Client: The site that interests me has a loop lysine on the target, offering a partner both a positive charge and its backbone. The protein is a YdhG-like domain-containing protein from Lactobacillaceae.

Target: MTVIDDYIQTAAPAKQPRLRQIQAAIKAELPDATEKLSYNMPTYWQGHNLIHFAAFKHHIGIYPTPSALVAFADAVADFPHSKGAMQIPDDRELPLDLIRRLARFRLAEEQGH

Starting minibinder: MTEEEILKMAREFLRDEKEQGYKFTPEEVYEELYEILLVNIGEENISPDFKERFLEAMKEELQ

Structure prediction before any mutation:
Amino acid sequence: MTVIDDYIQTAAPAKQPRLRQIQAAIKAELPDATEKLSYNMPTYWQGHNLIHFAAFKHHIGIYPTPSALVAFADAVADFPHSKGAMQIPDDRELPLDLIRRLARFRLAEEQGH
Amino acid sequence: MTEEEILKMAREFLRDEKEQGYKFTPEEVYEELYEILLVNIGEENISPDFKERFLEAMKEELQ
């Protein structure tokens, strides 16, 4: 049981399945990252904070940093987004491939690729 | 969670992003953390002057 498992278990039951899918997708790409909470959000850390996610009232937020959102701007444009966050409305299908790519991109950045 | 704890969190966010080379304006920090503010405090519980205090705290942090 990780701190992210605990976060998900305290989330609204209706949100838990989607949060677990995001957790699994990110963990597959970041198997060596430290799992922690930053800013009250599930966070994957490896040298720096690489990516965060969290459940909000009507959406899930993905926080992969500004560089990742710029790198995947075409795909991100399909979702509400800010400088550092992409929002996945609760009525939208999860973009799990995009989330995996964002996580992998952040690891490559941290490793100097 | 209190408004002061949110301000502390925002200072940490700004420091962490700056360390990685990302520059956020005070307004951009507020935008990024607004949903965290709502879920942790509740919109009805946010003081009317909180946004102003938040922006001032971020300006101080950037100095």

Consultant: That lysine is the target's K83, which meets the binder's second helix and the loop before it. The first helix lies against the target's Y39, N40 and H48. All structures and outcomes here are computed predictions, untested by experiment.

Client: What does E12->I/V39->L do to the binder?

Consultant: E12, in helix 1, grazes the target's Y39, and V39, in helix 2, rests on its F56. The variant scores below the start. Both new residues keep those contacts, which leaves the loss unexplained.

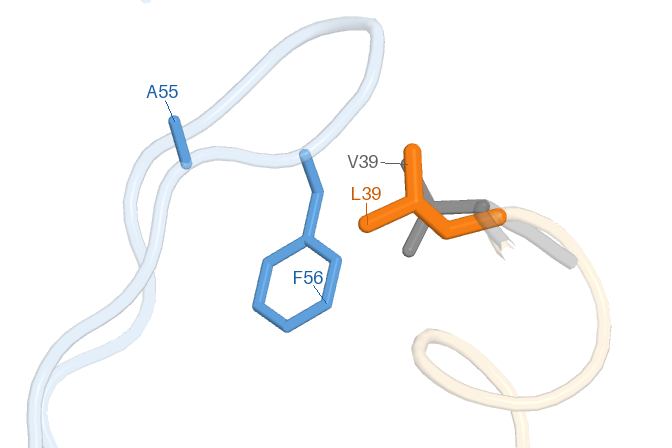
V39->L beside the target's A55 and F56, with the old side chain gray, the new one orange and target residues blue. Each close-up shows one of several predicted models, with close polar atoms joined by dashes; a bond that most other predictions lack is treated as absent in the text.

Client: And K23->R/N40->D?

Consultant: Loop residue K23 hydrogen-bonds through its backbone to the target's K83, and the binder's N40, in helix 2, bonds to the target's N40. The predicted loss is large. R23 keeps its bond, but D40 instead lies against the target's F56, probably a poor neighbour for a charge. The binder's Q20 also loses the target's R106.

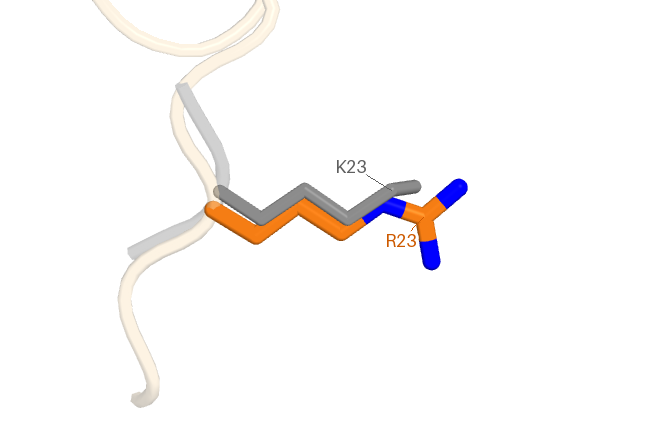
K23->R, with no target residue close enough to draw.

Client: What about M9->A/E19->T?

Consultant: In helix 1, M9 covers the target's Y39 and N40, while E19 skims its H48. The pair is expected to reduce affinity. T19 still skims H48, but A9 reaches only Y39, so lost reach may outweigh small contact gains elsewhere.

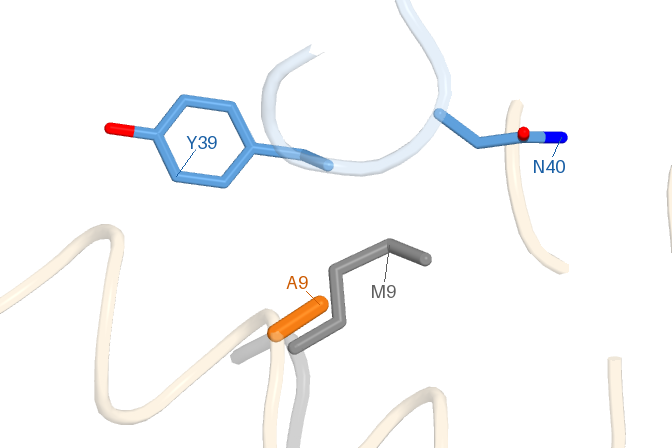
M9->A near the target's Y39 and N40.

Client: How does F24->Y/E32->D fare?

Consultant: Loop residue F24 sits against the target's P66 and K83. E32, in helix 2, bonds to the target's S82 and the backbone of K83, G84 and A85. This is a predicted gain and becomes the current lead. Y24 keeps its contacts; D32 gives up A85 but bonds through its own backbone to the target's Y63. The shorter acid may let the helix settle closer, though either mutation could be responsible.

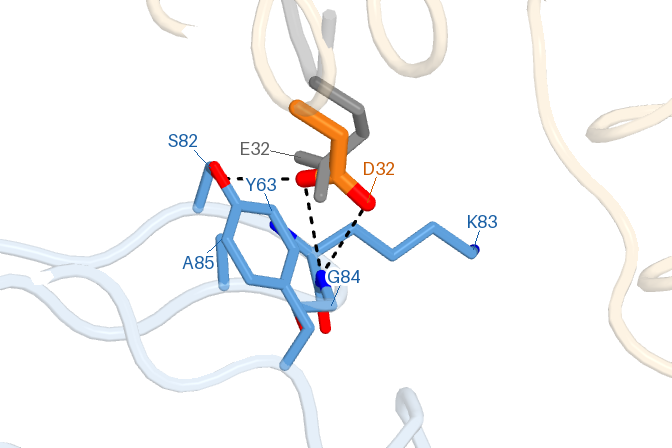
E32->D among the target's Y63 and S82 to A85.

Client: What happens with I36->V/L38->V?

Consultant: Both are in helix 2, where I36 nestles against the target's M41 and F56 and L38 has no lasting contact. The variant scores above the current lead and replaces it. V36 keeps F56, with M41 contact absent here but present in later models. V38 stays clear of the target, and the contacts offer no clear explanation.

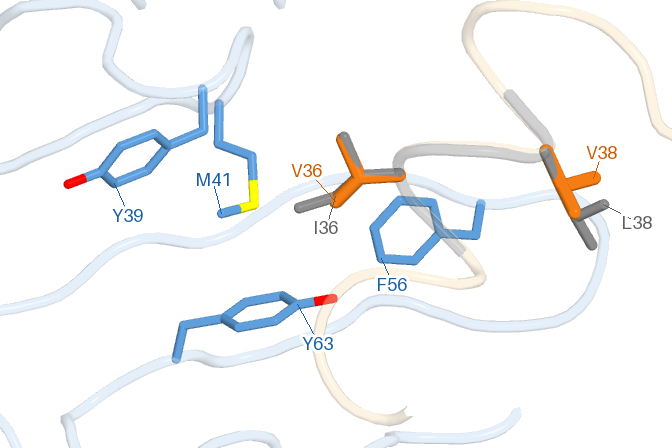
I36->V/L38->V with the target's Y39, M41, F56 and Y63.

Client: And E31->H/D32->Y?

Consultant: E31, in helix 2, leans on the target's S82, and D32 bonds to its Y63 and S82 to G84. Affinity is expected to fall sharply. H31 loses contact, and Y32 touches Y63 and G84 without any of those hydrogen bonds. A bulky ring probably cannot replace a carboxylate accepting bonds from that loop.

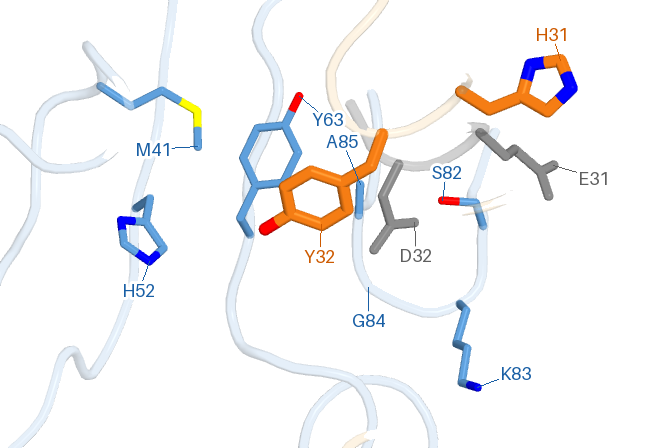
E31->H/D32->Y near the target's Y63 and S82 to A85.

Client: What of Y22->F/K23->E/E31->K/E35->S?

Consultant: Loop residue Y22 lies along the target's T65, P66 and S67, bonding to T65 and S67. K23 holds the target's K83 by a backbone bond, E31 touches its S82, and E35, in helix 2, meets its F56 and H59. The set is expected to enhance affinity and is carried forward. F22 keeps the packing without the hydroxyl's bonds, E23 keeps the backbone bond, and K31 only brushes S82. S35 stays on F56 and adds a bond to H59, while the binder's Q20 picks up the backbone of the target's N49. These polar contacts may help, but no mutation is isolated.

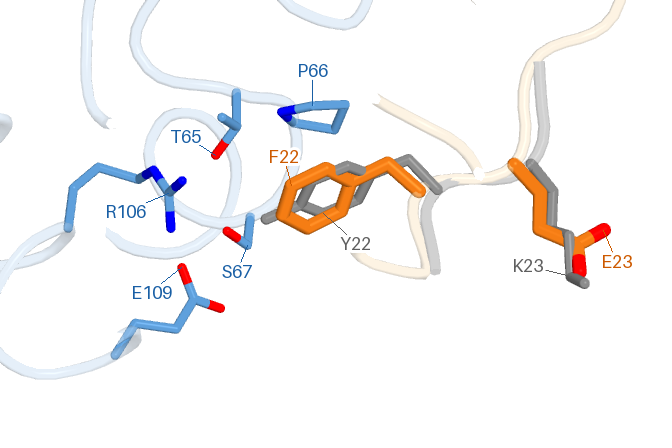
Y22->F/K23->E with the target's T65, P66, S67, R106 and E109.

Client: How about M9->Q/E17->Q?

Consultant: M9 spans the target's Y39 and N40, and E17, in helix 1, grazes its T65 and P66. The result is a predicted loss. Q17 changes little, but Q9 misses N40, as alanine does, and the binder's E12 and D16 lose their hold on Y39. Methionine's long nonpolar chain may steady this patch.

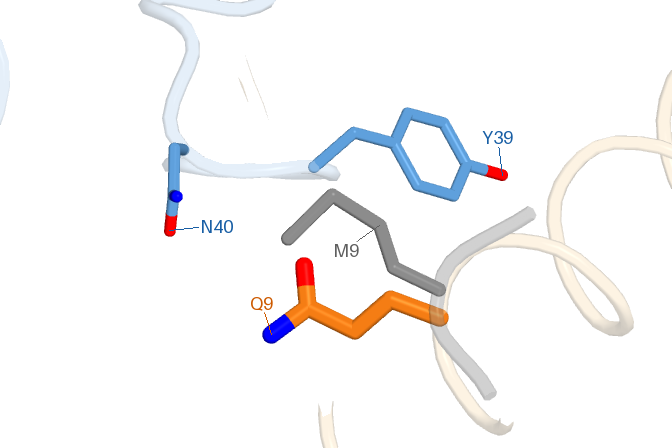
M9->Q beside the target's Y39 and N40.

Client: And F22->L/E28->Y?

Consultant: F22 covers the target's T65 to S67, and E28, in helix 2, forms a salt bridge with its K83. This scores far below the current lead. No reliable binding arrangement emerges, so I can only infer that losing the ring, the charge pair or both is costly.

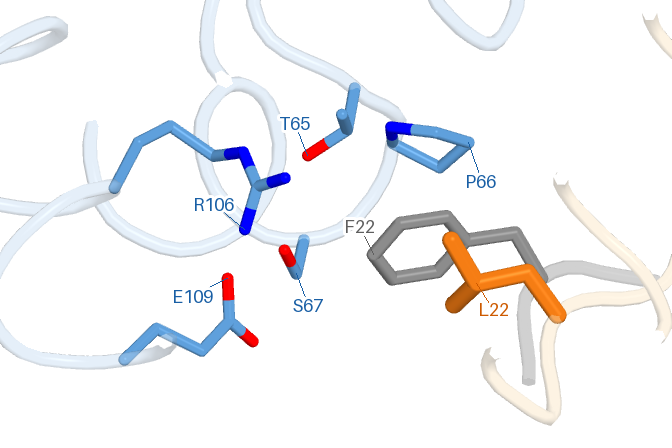
F22->L laid onto the earlier design's pose, near the target's T65, P66 and S67.

Client: What does Q20->I/E28->K give?

Consultant: Q20, in helix 1, rests on the target's H48 and bonds to its R106 and N49 backbone; E28 pairs with its K83. A large loss is predicted, and the binder's placement becomes uncertain. Isoleucine's side chain cannot hydrogen-bond, and lysine would plausibly repel K83.

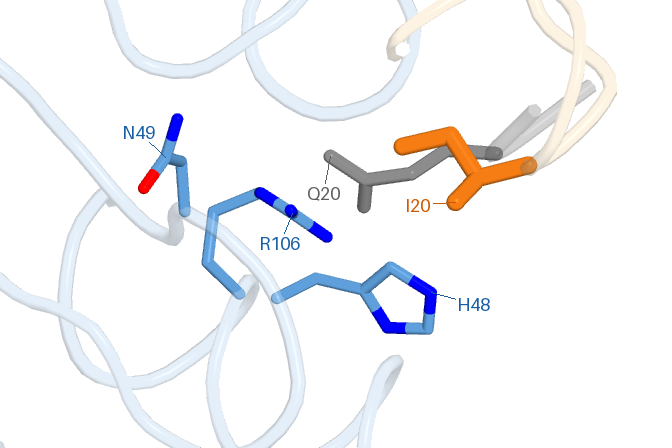
Q20->I superimposed on the earlier design's pose, by the target's H48, N49 and R106.

Client: And M9->Q/E28->P?

Consultant: M9 lies on the target's Y39 and N40, and E28 supplies the salt bridge. The variant is expected to reduce affinity greatly, and yields no trustworthy pose. Q9 accompanies a milder loss earlier, so suspicion falls on proline, which removes the charge and can distort a helix.

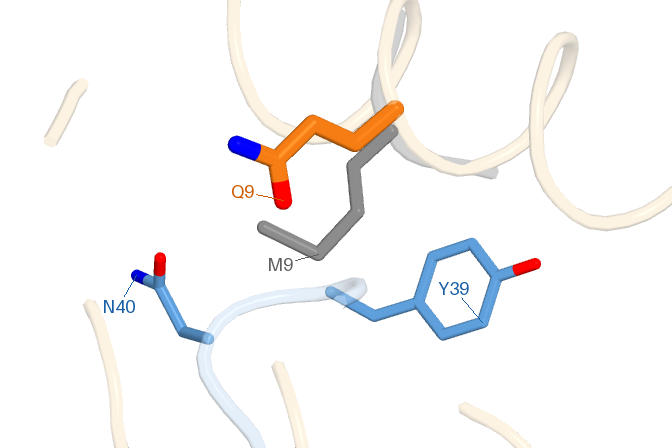
M9->Q placed on the earlier design's pose, by the target's Y39 and N40.

Client: How does F13->L/K31->D compare?

Consultant: F13, in helix 1, presses against the target's Y39, and K31 brushes its S82. It scores far below the current lead. Both contacts persist, but the binder's M9, Q20 and D32 lose the target's N40, N49 and Y63 respectively. Perhaps the smaller leucine lets the helices shift, though D31 may contribute.

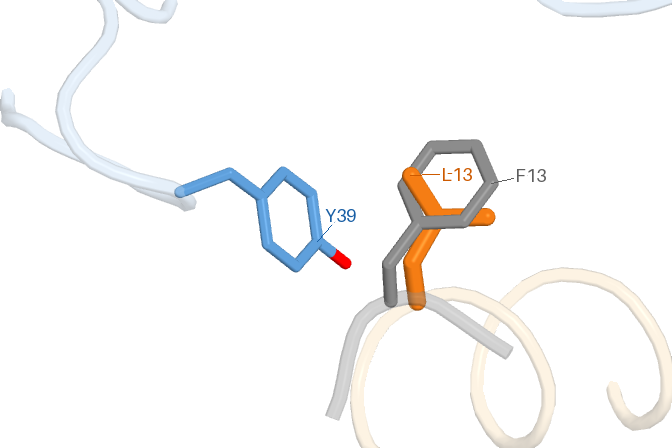
F13->L against the target's Y39.

Client: What about M1->L/F22->L?

Consultant: M1, at the binder's tip, just reaches the target's N40, while F22 spans its T65 to S67. The predicted loss is steep. L1 behaves like methionine, but L22 touches only P66, and the binder's Q20 loses the target's N49. A flat ring seems to cover this stretch better than leucine.

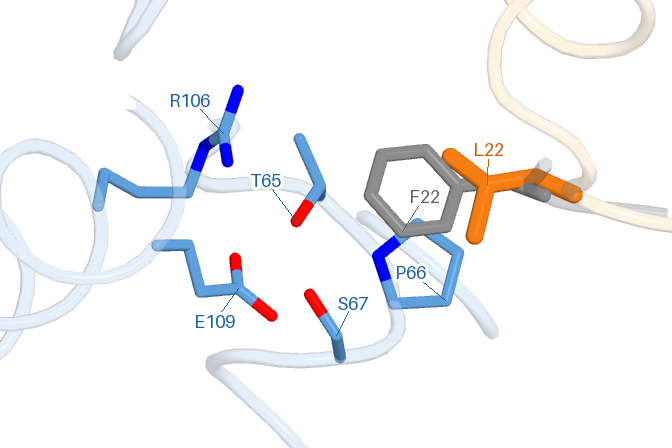
F22->L with the target's T65, P66 and S67.

Client: And Q20->N/E28->W?

Consultant: Q20 engages the target's H48, N49 and R106, and E28 its K83. Expected affinity drops heavily, with no dependable pose to inspect. Asparagine may be too short for glutamine's bonds, and tryptophan cannot form a salt bridge.

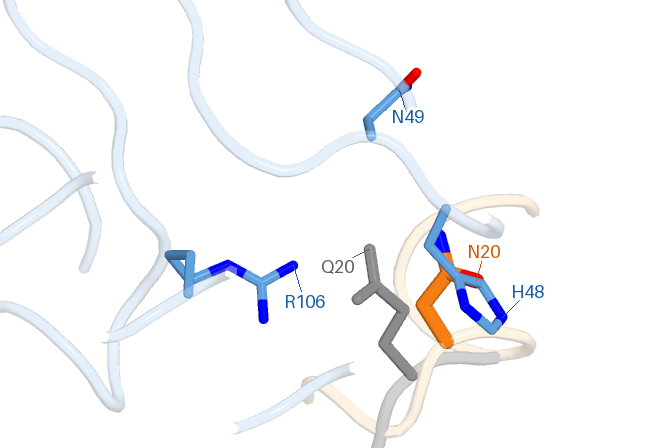
Q20->N overlaid on the earlier design's pose, near the target's H48, N49 and R106.

Client: What comes of M1->L/D16->N/D32->E/V36->I?

Consultant: M1 grazes the target's N40, and D16, in helix 1, bonds to its Y39. D32 holds the target's Y63 and S82 to G84, and V36 touches its M41 and F56. The variant scores below the current lead. L1 sits more firmly on N40, and N16 and I36 keep their partners, but E32 trades the Y63 and K83 bonds for A85. That fits a preference for shorter residues at 32 and 36, without proving it.

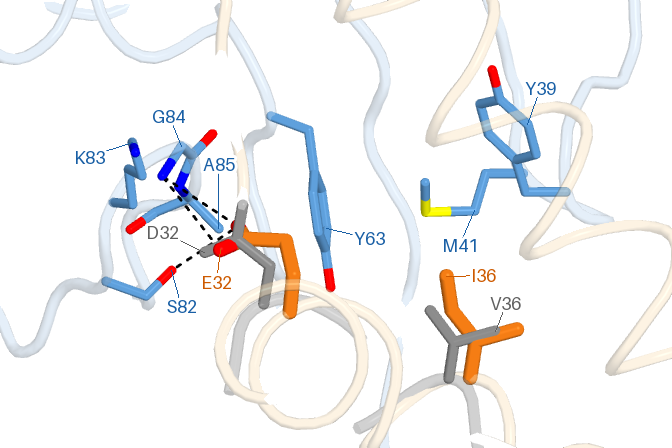
D32->E/V36->I with the target's M41, Y63 and S82 to A85.

Client: And E12->Y/E17->A/Q20->M/V39->Q?

Consultant: On the target, E12 rests against Y39, E17 skims T65 and P66, Q20 engages H48, N49 and R106, and V39 meets F56. A large predicted loss follows. Y12 only grazes Y39, A17 loses contact, and Q39 stays on F56. M20 keeps H48 but neither hydrogen bond, a likely contributor.

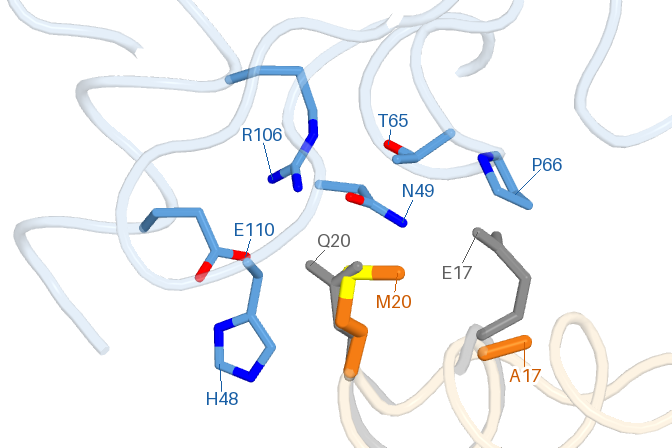
E17->A/Q20->M near the target's H48, N49, T65, P66 and R106.

Client: What does M1->L/F13->V do?

Consultant: M1 lightly touches the target's N40, and F13 packs against its Y39. This is expected to reduce affinity severely, and the complex has no convincing arrangement. L1 also appears in a milder loss, so valine, small and poorly suited to helices, is the likelier cause.

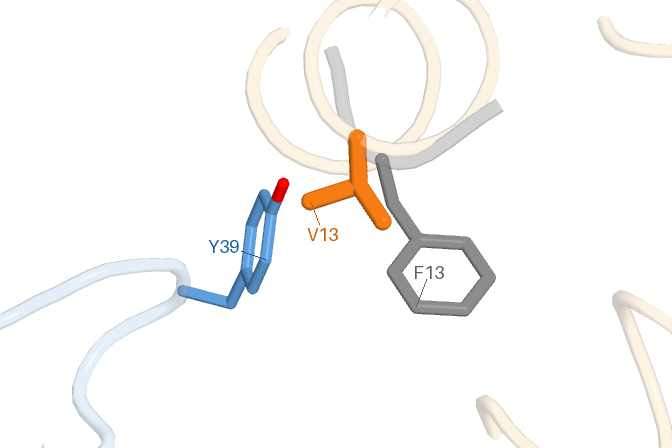
F13->V set onto the earlier design's pose, beside the target's Y39.

Client: Which design comes out best?

Consultant: The one carrying Y22->F/K23->E/F24->Y/E31->K/E32->D/E35->S/I36->V/L38->V. It scores far above the start, with a confidently predicted interface.

Final sequence: MTEEEILKMAREFLRDEKEQGFEYTPEEVYKDLYSVLVVNIGEENISPDFKERFLEAMKEELQ

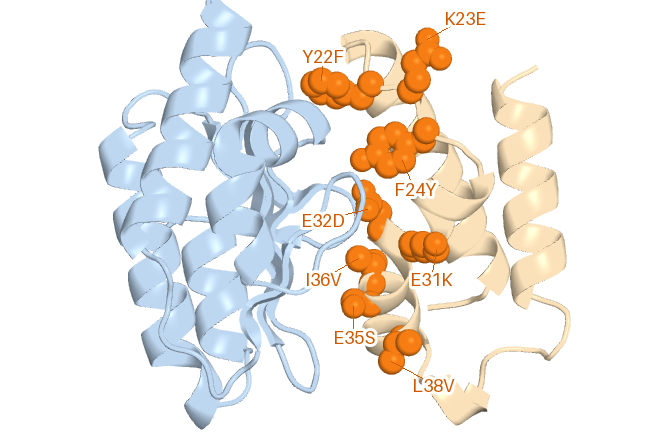
The final complex, with the target pale blue, the binder pale orange and side chains that differ from the start as orange spheres.

Client: So what does this target want from a binder?

Consultant: The predictions favor acids facing the target's K83 loop: binder E28 for the salt bridge and a short D32 for hydrogen bonds. They favor aromatic rings at binder positions 22 and 24 around the target's P66, and binder Q20 reaching its N49 and R106. The target's Y39 suits the binder's M9 and F13, with D16 bonding alongside. Near the target's F56 and H59, compact S35, V36 and V39 do well, with a neutral asparagine at binder position 40.

Since mutations always come in groups, each preference is an inference. Still, the predictions argue against removing the acid at 28, putting a bulky ring at 32, swapping the rings at 13 or 22 for aliphatic side chains, or replacing M9 or Q20.